Substitutions in a nanobody against a peptidyl-prolyl isomerase

The target is a peptidyl-prolyl cis-trans isomerase from Myxococcia.

Target sequence: MKVESGKIVKLEYKLTKKNGELIESSSVKGPIEFVVGRGHFLPGLEAKLVGMEAGESKTFYLSPEEGFGAKDSGPTREMPKSDFPENTEFKVGARFSAKLPGGIEVYFEVIENKIDTVVVRLHHPLEGETITAEVTVLEVQEAN

Starting nanobody, numbered sequentially along the chain: EVQLVESGGGLVQAGGSLRLSCVASGINFRGNPMAWYRQPPGNERDWVATIWGILTAYADSVKGRFTVSRDNAKNTLYLQMNSLEPEDTATYYCWDVFGGIWGQGTLVTVSS

In silico complex, binder last:
């Protein structure tokens, strides 16, 4: 049975940056099981799994668009300056760091400084990265 | 307009499983961090899980039992809850972390 859109796949994986830095691995979090073609994992990688069989291993190279997005592709928001700490300087290009619930880091970049508001861009820590994906298909099943 | 609608709650016996869904309109999950929170009866909302792309994090009380995931084609966030305990009884909310938008909640009741 081959991987195709709509089937359930169980996958071992290791994702690394171009420089070899580990992003995430099934050796830490365990294998992932998902319905192919739903964007449950990385959509660009999901498309590349099509045609693989159980027991098969491959290494894929994902462009930023296939991974976590191109550099500077994150959403923007216009926010009141009152939402920021007192004495914040809003120079265009300035970055503020914060943590999402659970400690995931995020950066906001000032892209426009207005009188009472500021436009910021959200930056994913992995945007612009080329991703190396080493995968092994453990199981392929019909979805009901 | 941005809306988040949770569903999948219900009554379940301890040890059981439920899968919650959060369907979004007016927002794209792919580029946005999303989270699950829960509010036990008479208590404040507590963080449960966060997802942003492949990056995930879980509260210690749910690690190994709960899994957050998404379906970008359906613009839907999921919370798979296994090995449920009476202390998991709460109204569960999805949250658009960047936009500060909450859903209406779905009630989960775990009986002993």
């Amino acid at each position: 049975m081959k991987v195709e859109s709509g089937k359930i796949v169980k996958l071992e994986y290791k994702l690394t940056k171009k420089n070899g830095e580990l992003i995430e691995s099934s050796s830490v979090k365990g294998p992932i099981e998902f319905v192919v073609g739903r964007g449950h994992f990385l959509p660009g990688l999901e498309a590349k799994l099509v045609g693989m069989e159980a027991g098969e291993s491959k290494t894929f190279y994902l462009s930023p668009e296939e991974g976590f997005g191109a550099k500077d592709s994150g959403p923007t928001r216009e926010m009141p300056k009152s939402d920021f700490p007192e004495n914040t300087e809003f120079k265009v290009g300035a970055r503020f760091s914060a943590k999402l619930p659970g400690g995931i880091e995020v950066y906001f970049e000032v892209i426009e400084n207005k009188i009472d508001t500021v436009v910021v861009r959200l930056h994913h820590p992995l945007e612009g990265e080329t991703i190396t994906a080493e995968v092994t298909v453990l199981e392929v099943q019909e979805a009901n | 307009e941005v809306q988040l609608v949770e569903s999948g709650g219900g009554l379940v016996q301890a040890g059981g499983s439920l899968r919650l869904s959060c369907v979004a309109s007016g927002i794209n999950f792919r580029g946005n961090p999303m989270a699950w929170y829960r509010q036990p009866p008479g208590n404040e909302r507590d963080w449960v899980a966060t997802i942003w792309g492949i990056l995930t994090a879980y509260a210690d009380s749910v690690k190994g039992r709960f899994t957050v995931s998404r379906d970008n084609a359906k613009n839907t966030l999921y919370l798979q809850m296994n090995s449920l305990e009476p202390e998991d009884t709460a109204t569960y909310y999805c949250w658009d972390v960047f936009g500060g938008i909450w859903g209406q909640g779905t009630l989960v009741t775990v009986s002993s």

All structures and outcomes here are computed predictions, untested by experiment.

Trial 1. Does the binder carrying Pro33Phe+Thr50Gly bind better or worse than the parent sequence, meaning the best design so far?

Prediction: Worse. In the parent, Pro33 in CDR1 rests on the target's Leu100 and Leu122. Thr50 in CDR2 touches target Leu100 and Ile104 and hydrogen-bonds to the backbone of Pro101. The variant has no reliable modelled pose, and neither substitution can be singled out.

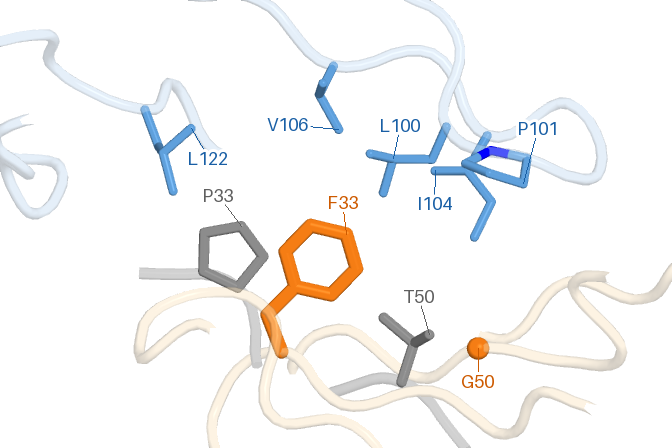
Pro33Phe+Thr50Gly near target Leu100, Pro101 and Leu122, with old side chains gray, new ones orange and target residues blue. Each close-up shows one of several predicted models, with close polar atoms joined by dashes; only those that persist from model to model count as bonds in the text.

Trial 2. Consider Gly53Thr+Phe98Asp. Does it raise, lower or preserve binding?

Prediction: It lowers it. The binder's Gly53 in CDR2 only grazes target Phe68, whereas Phe98 in CDR3 lies against target Arg77, Phe108, Val120 and Leu122. With both replaced, the binder cannot be placed with confidence.

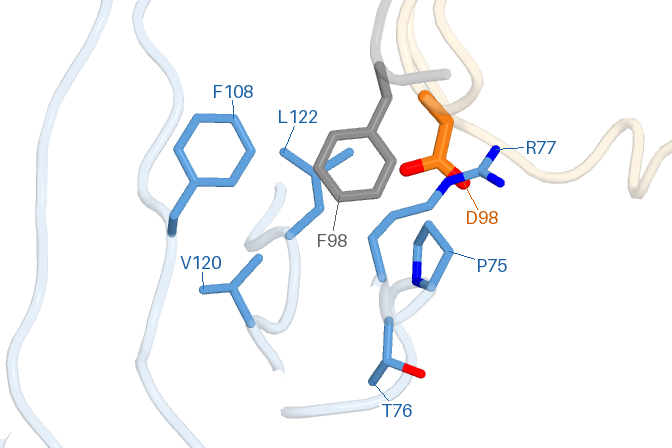
Phe98Asp laid onto the parent's pose, near target Arg77, Phe108, Val120 and Leu122.

Trial 3. Does Phe98Asp alone outperform the parent sequence?

Prediction: No, it underperforms. This substitution is enough to leave the pose uncertain. Aspartate could in principle pair with target Arg77, but the rest of the patch is hydrophobic and probably needs the ring's nonpolar surface.

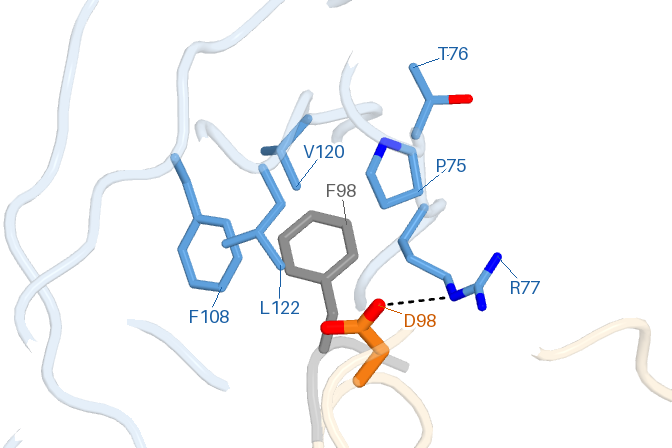
Phe98Asp near target Arg77, Phe108, Val120 and Leu122.

Trial 4. Would Gly53Asp bind better or worse?

Prediction: Far better. Where glycine hardly reached the target, Asp53 sits against its Phe68 and hydrogen-bonds to its His124. The binder's Ile54 also gains target Leu42, although binder Thr50 and Asn72 let go of target Ile104 and Gly39, respectively. A short polar side chain seems to fill unused space and settle CDR2. This variant becomes the parent sequence.

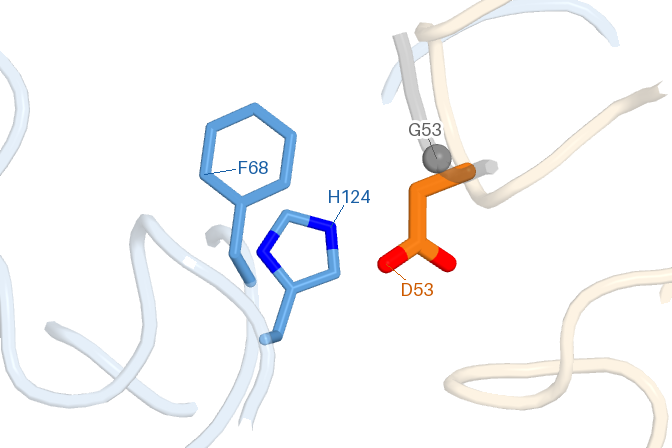
Gly53Asp beside target Phe68 and His124.

Trial 5. What does Gly31Lys+Asn32Tyr do to binding?

Prediction: It roughly preserves it. Both CDR1 positions go from brushing target Pro75 to packing against it, and binder Arg30 and Arg70 gain contacts. However, binder Pro33, Val97 and Phe98 lose target Leu122, Pro101 and Thr76, respectively. Gains and losses may cancel, and the parent stays.

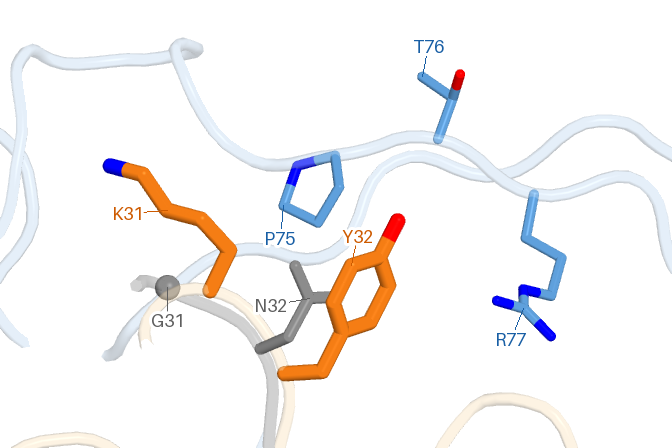
Gly31Lys+Asn32Tyr near target Pro75, Thr76 and Arg77.

Trial 6. Does Asp53Glu+Phe98Trp outperform the parent sequence?

Prediction: No, it falls short. The longer Glu53 touches target His124 but gives up the hydrogen bond and the contact with Phe68. Trp98 keeps most of phenylalanine's partners, yet loses target Pro75 and Thr76. Either larger side chain could be the poorer fit.

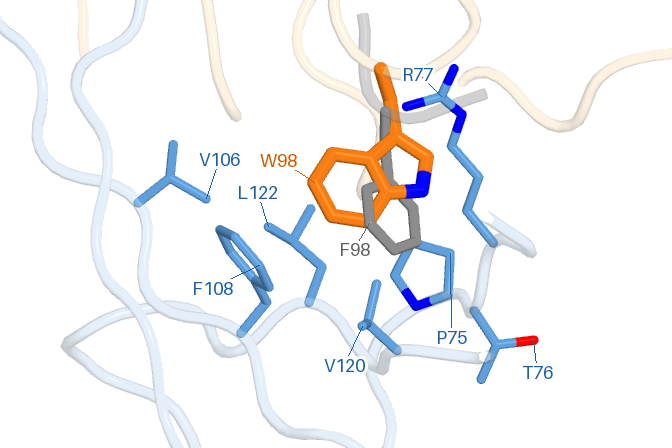
Phe98Trp among target Pro75, Thr76, Arg77, Phe108, Val120 and Leu122.

Trial 7. Is binding better or worse with Ala57Glu+Gly100Asp?

Prediction: Better. In CDR2, Glu57 keeps alanine's contact with target Gly102 and extends to Ile104, perhaps using the nonpolar stem of its side chain. In CDR3, Gly100 skimmed target Arg77, and Asp100 has no lasting partner. Binder Arg70 also gains a backbone hydrogen bond to target His40. The substitutions cannot be credited separately, and both enter the parent sequence.

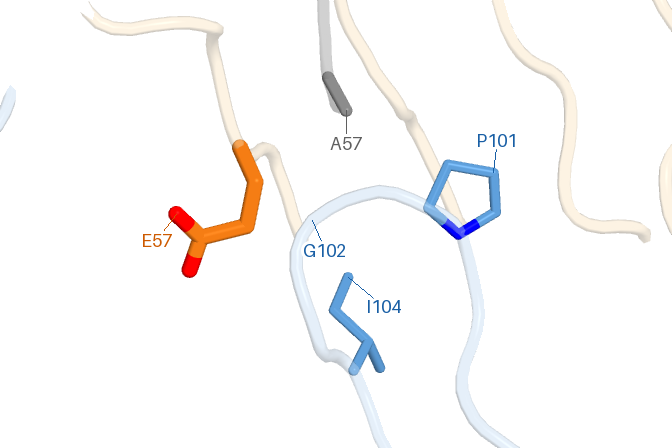
Ala57Glu beside target Pro101, Gly102 and Ile104.

Trial 8. Consider Asp53Arg+Thr56Trp. Is binding raised, lowered or preserved?

Prediction: Lowered. Arg53 stays on target Phe68 but trades the His124 hydrogen bond for one to the Phe68 backbone. Trp56, also in CDR2, keeps a backbone hydrogen bond to target Lys29 and adds packing on Lys29, Ile32 and Phe41. Meanwhile binder Trp52 loses target Ile104. The added bulk or reversed charge may unsettle the loop despite the new contacts.

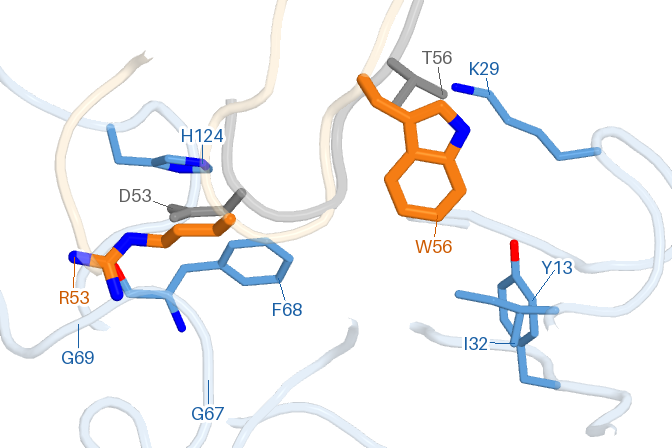
Asp53Arg+Thr56Trp near target Lys29, Ile32, Phe68 and His124.

Trial 9. Does Asp53Tyr+Asp96Ser beat the parent sequence?

Prediction: No, it underperforms. Tyr53 lies against target Phe68 and His124 without aspartate's hydrogen bond, and binder Val97 loses target Pro101. Position 96 in CDR3 has no stable target contact before or after. This points tentatively to position 53, though Ser96 could alter its own loop.

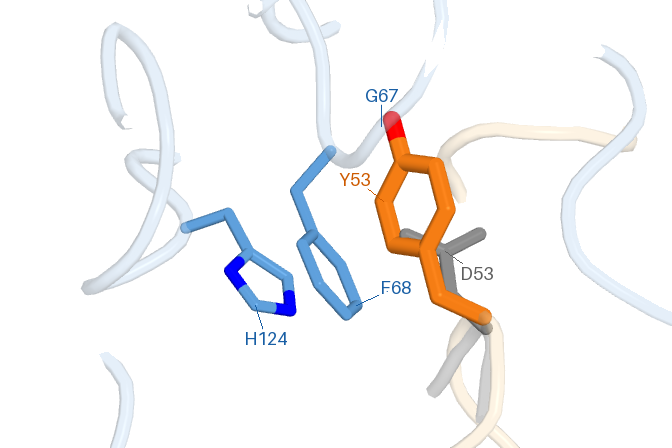
Asp53Tyr beside target Gly67, Phe68 and His124.

Trial 10. Would Gly31Lys+Trp52Phe bind better or worse?

Prediction: Better. Lys31 hydrogen-bonds to target Ser73, which glycine did not reach, and binder Arg30 gains target Pro43. Phe52 keeps tryptophan's contacts with target Leu100, Val106, Leu122, His124 and Pro125, while shedding Ile104 and His123. The smaller ring apparently suffices for this largely nonpolar patch. Binder Asp53 loses its His124 hydrogen bond, so that bond seems dispensable here. The pair shares the credit and joins the parent sequence.

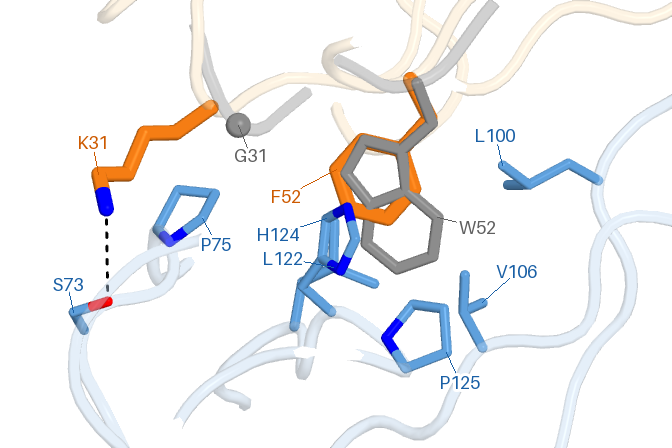
Gly31Lys+Trp52Phe near target Ser73, Leu100, Val106, Leu122 and Pro125.

Trial 11. Does Asn32Tyr alone raise, lower or preserve binding?

Prediction: It leaves binding about the same. Tyrosine turns a glancing contact with target Pro75 into proper packing, but that seems to add little. The parent keeps Asn32.

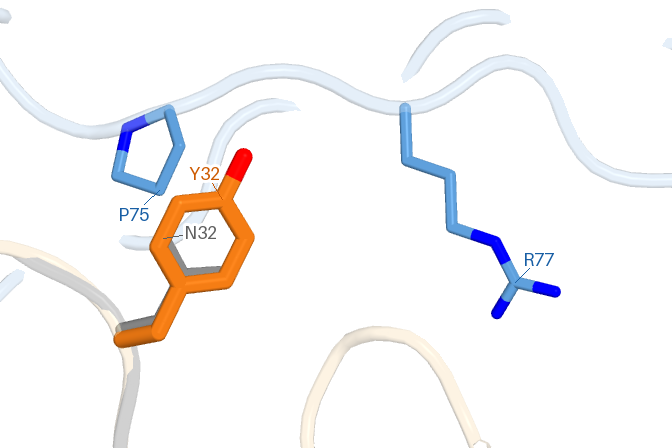
Asn32Tyr near target Pro75 and Arg77.

Trial 12. Does Phe52Arg+Thr56Ile outperform the parent sequence?

Prediction: No, it does worse. Arg52 leaves the ring's patch to touch target Ile104 and hydrogen-bond to the Glu105 backbone. Ile56 loses threonine's backbone and side-chain hydrogen bonds to target Lys29 and only brushes His40. Binder Thr50 also loses its bond to target Pro101. A charge on a nonpolar patch and a missing hydroxyl are both plausible costs.

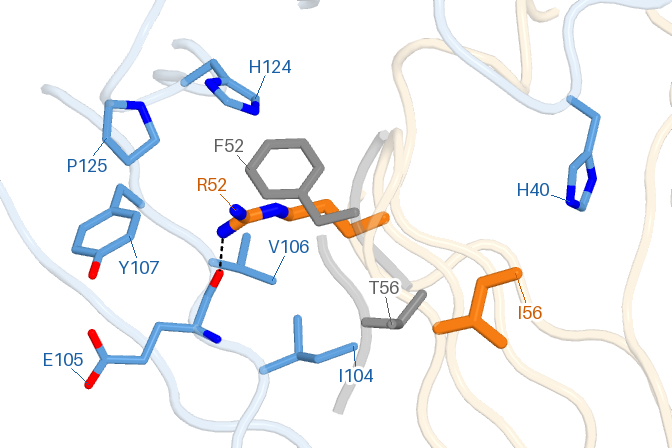
Phe52Arg+Thr56Ile near target His40, Ile104, Glu105 and Val106.

Trial 13. Is binding better or worse with Pro33Ala+Thr56Val?

Prediction: Worse. Ala33 holds on to target Leu100 but loses Leu122. Val56 resembles threonine in shape but lacks its hydroxyl, and it merely grazes target Lys29, with both hydrogen bonds gone. Either loss could account for the drop.

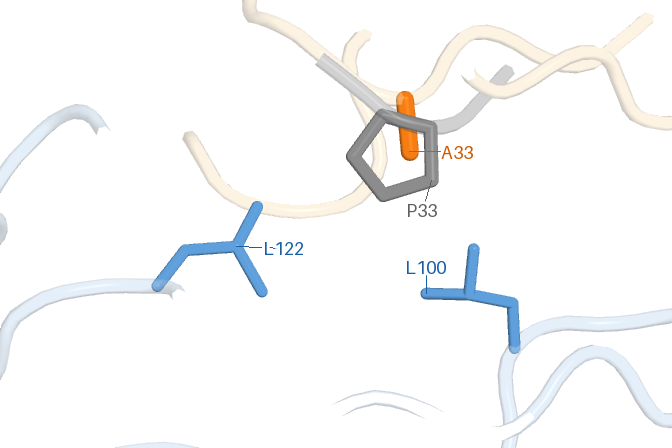
Pro33Ala beside target Leu100 and Leu122.

Trial 14. Consider Pro33Gln+Leu55Phe. What happens to binding?

Prediction: It drops sharply. The polar Gln33 abandons target Leu100 and Leu122 for Val106. In CDR2, Phe55 leaves leucine's partner, target Ile104, for Ile23, Phe68 and Leu126. Binder Tyr37 and Thr50 also lose target Pro101 and Leu100, respectively. This suggests that the binder shifts on the hydrophobic surface and its new contacts fail to compensate.

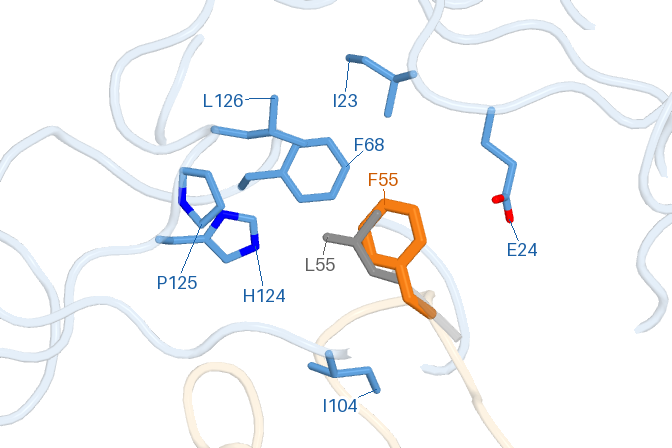
Leu55Phe among target Ile23, Phe68, Ile104 and Leu126.

Trial 15. Does Lys31Asn+Thr50Phe outperform the parent sequence?

Prediction: No, it underperforms by a wide margin. Asn31 touches target Pro75 in place of lysine's bond to Ser73. Phe50 adds target Ile104 but loses the hydrogen bond to the Pro101 backbone. Binder Pro33 and Phe52 both come off target Leu100 as Trp95 and Val97 move onto it, so the new ring may be displacing its neighbors.

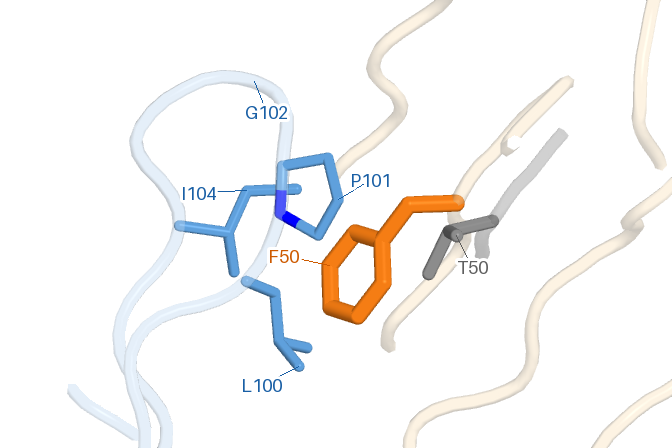
Thr50Phe beside target Leu100, Pro101, Gly102 and Ile104.

Trial 16. Would Thr50Trp bind better or worse?

Prediction: Worse. Trp50 keeps target Leu100 and the hydrogen bond to Pro101, and adds Ile104. Yet binder Lys31, Pro33 and Tyr37 lose target Ser73, Leu100 and Pro101, respectively. Since the bond at position 50 survives, bulk is the likelier problem, as it may be for phenylalanine.

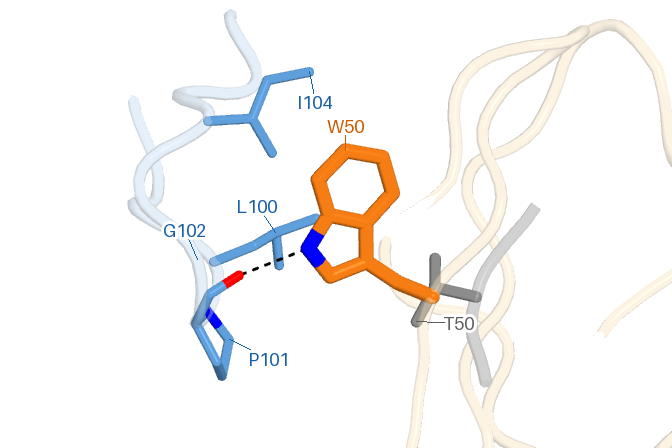
Thr50Trp beside target Leu100, Pro101, Gly102 and Ile104.

The best design overall comes from trial 10 and carries Gly31Lys+Trp52Phe+Gly53Asp+Ala57Glu+Gly100Asp. It is predicted to bind far better than the starting nanobody, with moderate confidence in the modelled interface.

Final sequence: EVQLVESGGGLVQAGGSLRLSCVASGINFRKNPMAWYRQPPGNERDWVATIFDILTEYADSVKGRFTVSRDNAKNTLYLQMNSLEPEDTATYYCWDVFGDIWGQGTLVTVSS

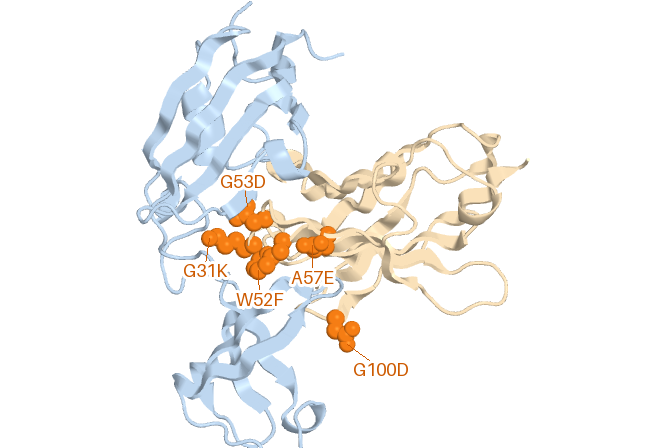
The final complex, with the target pale blue, the binder pale orange and the side chains that differ from the start as orange spheres.

What does this target want from a binder?

The predictions favor close-fitting cover for the target's hydrophobic surface around Leu100, Pro101, Val106, Val120 and Leu122. The binder supplies this with phenylalanines at 52 and 98, a compact Pro33 and a small Thr50 that also hydrogen-bonds to the target backbone. Its framework residues Tyr37 and Trp47 rest on target Pro101, and its Leu55 on target Ile104.

Around that core, they favor a short aspartate at binder position 53 against target Phe68, the clearest single gain, and Thr56 hydrogen-bonded to target Lys29. Binder Lys31, Glu57 and Asp100 belong to favorable pairs, so their individual value is unknown.

The predictions argue against aspartate at binder position 98 and large rings at 50. On the weaker evidence of paired substitutions, they also disfavor arginine at 52, longer side chains at 53, phenylalanine at 55, and replacing Pro33 or Thr56. New contacts count for little when they displace the existing packing.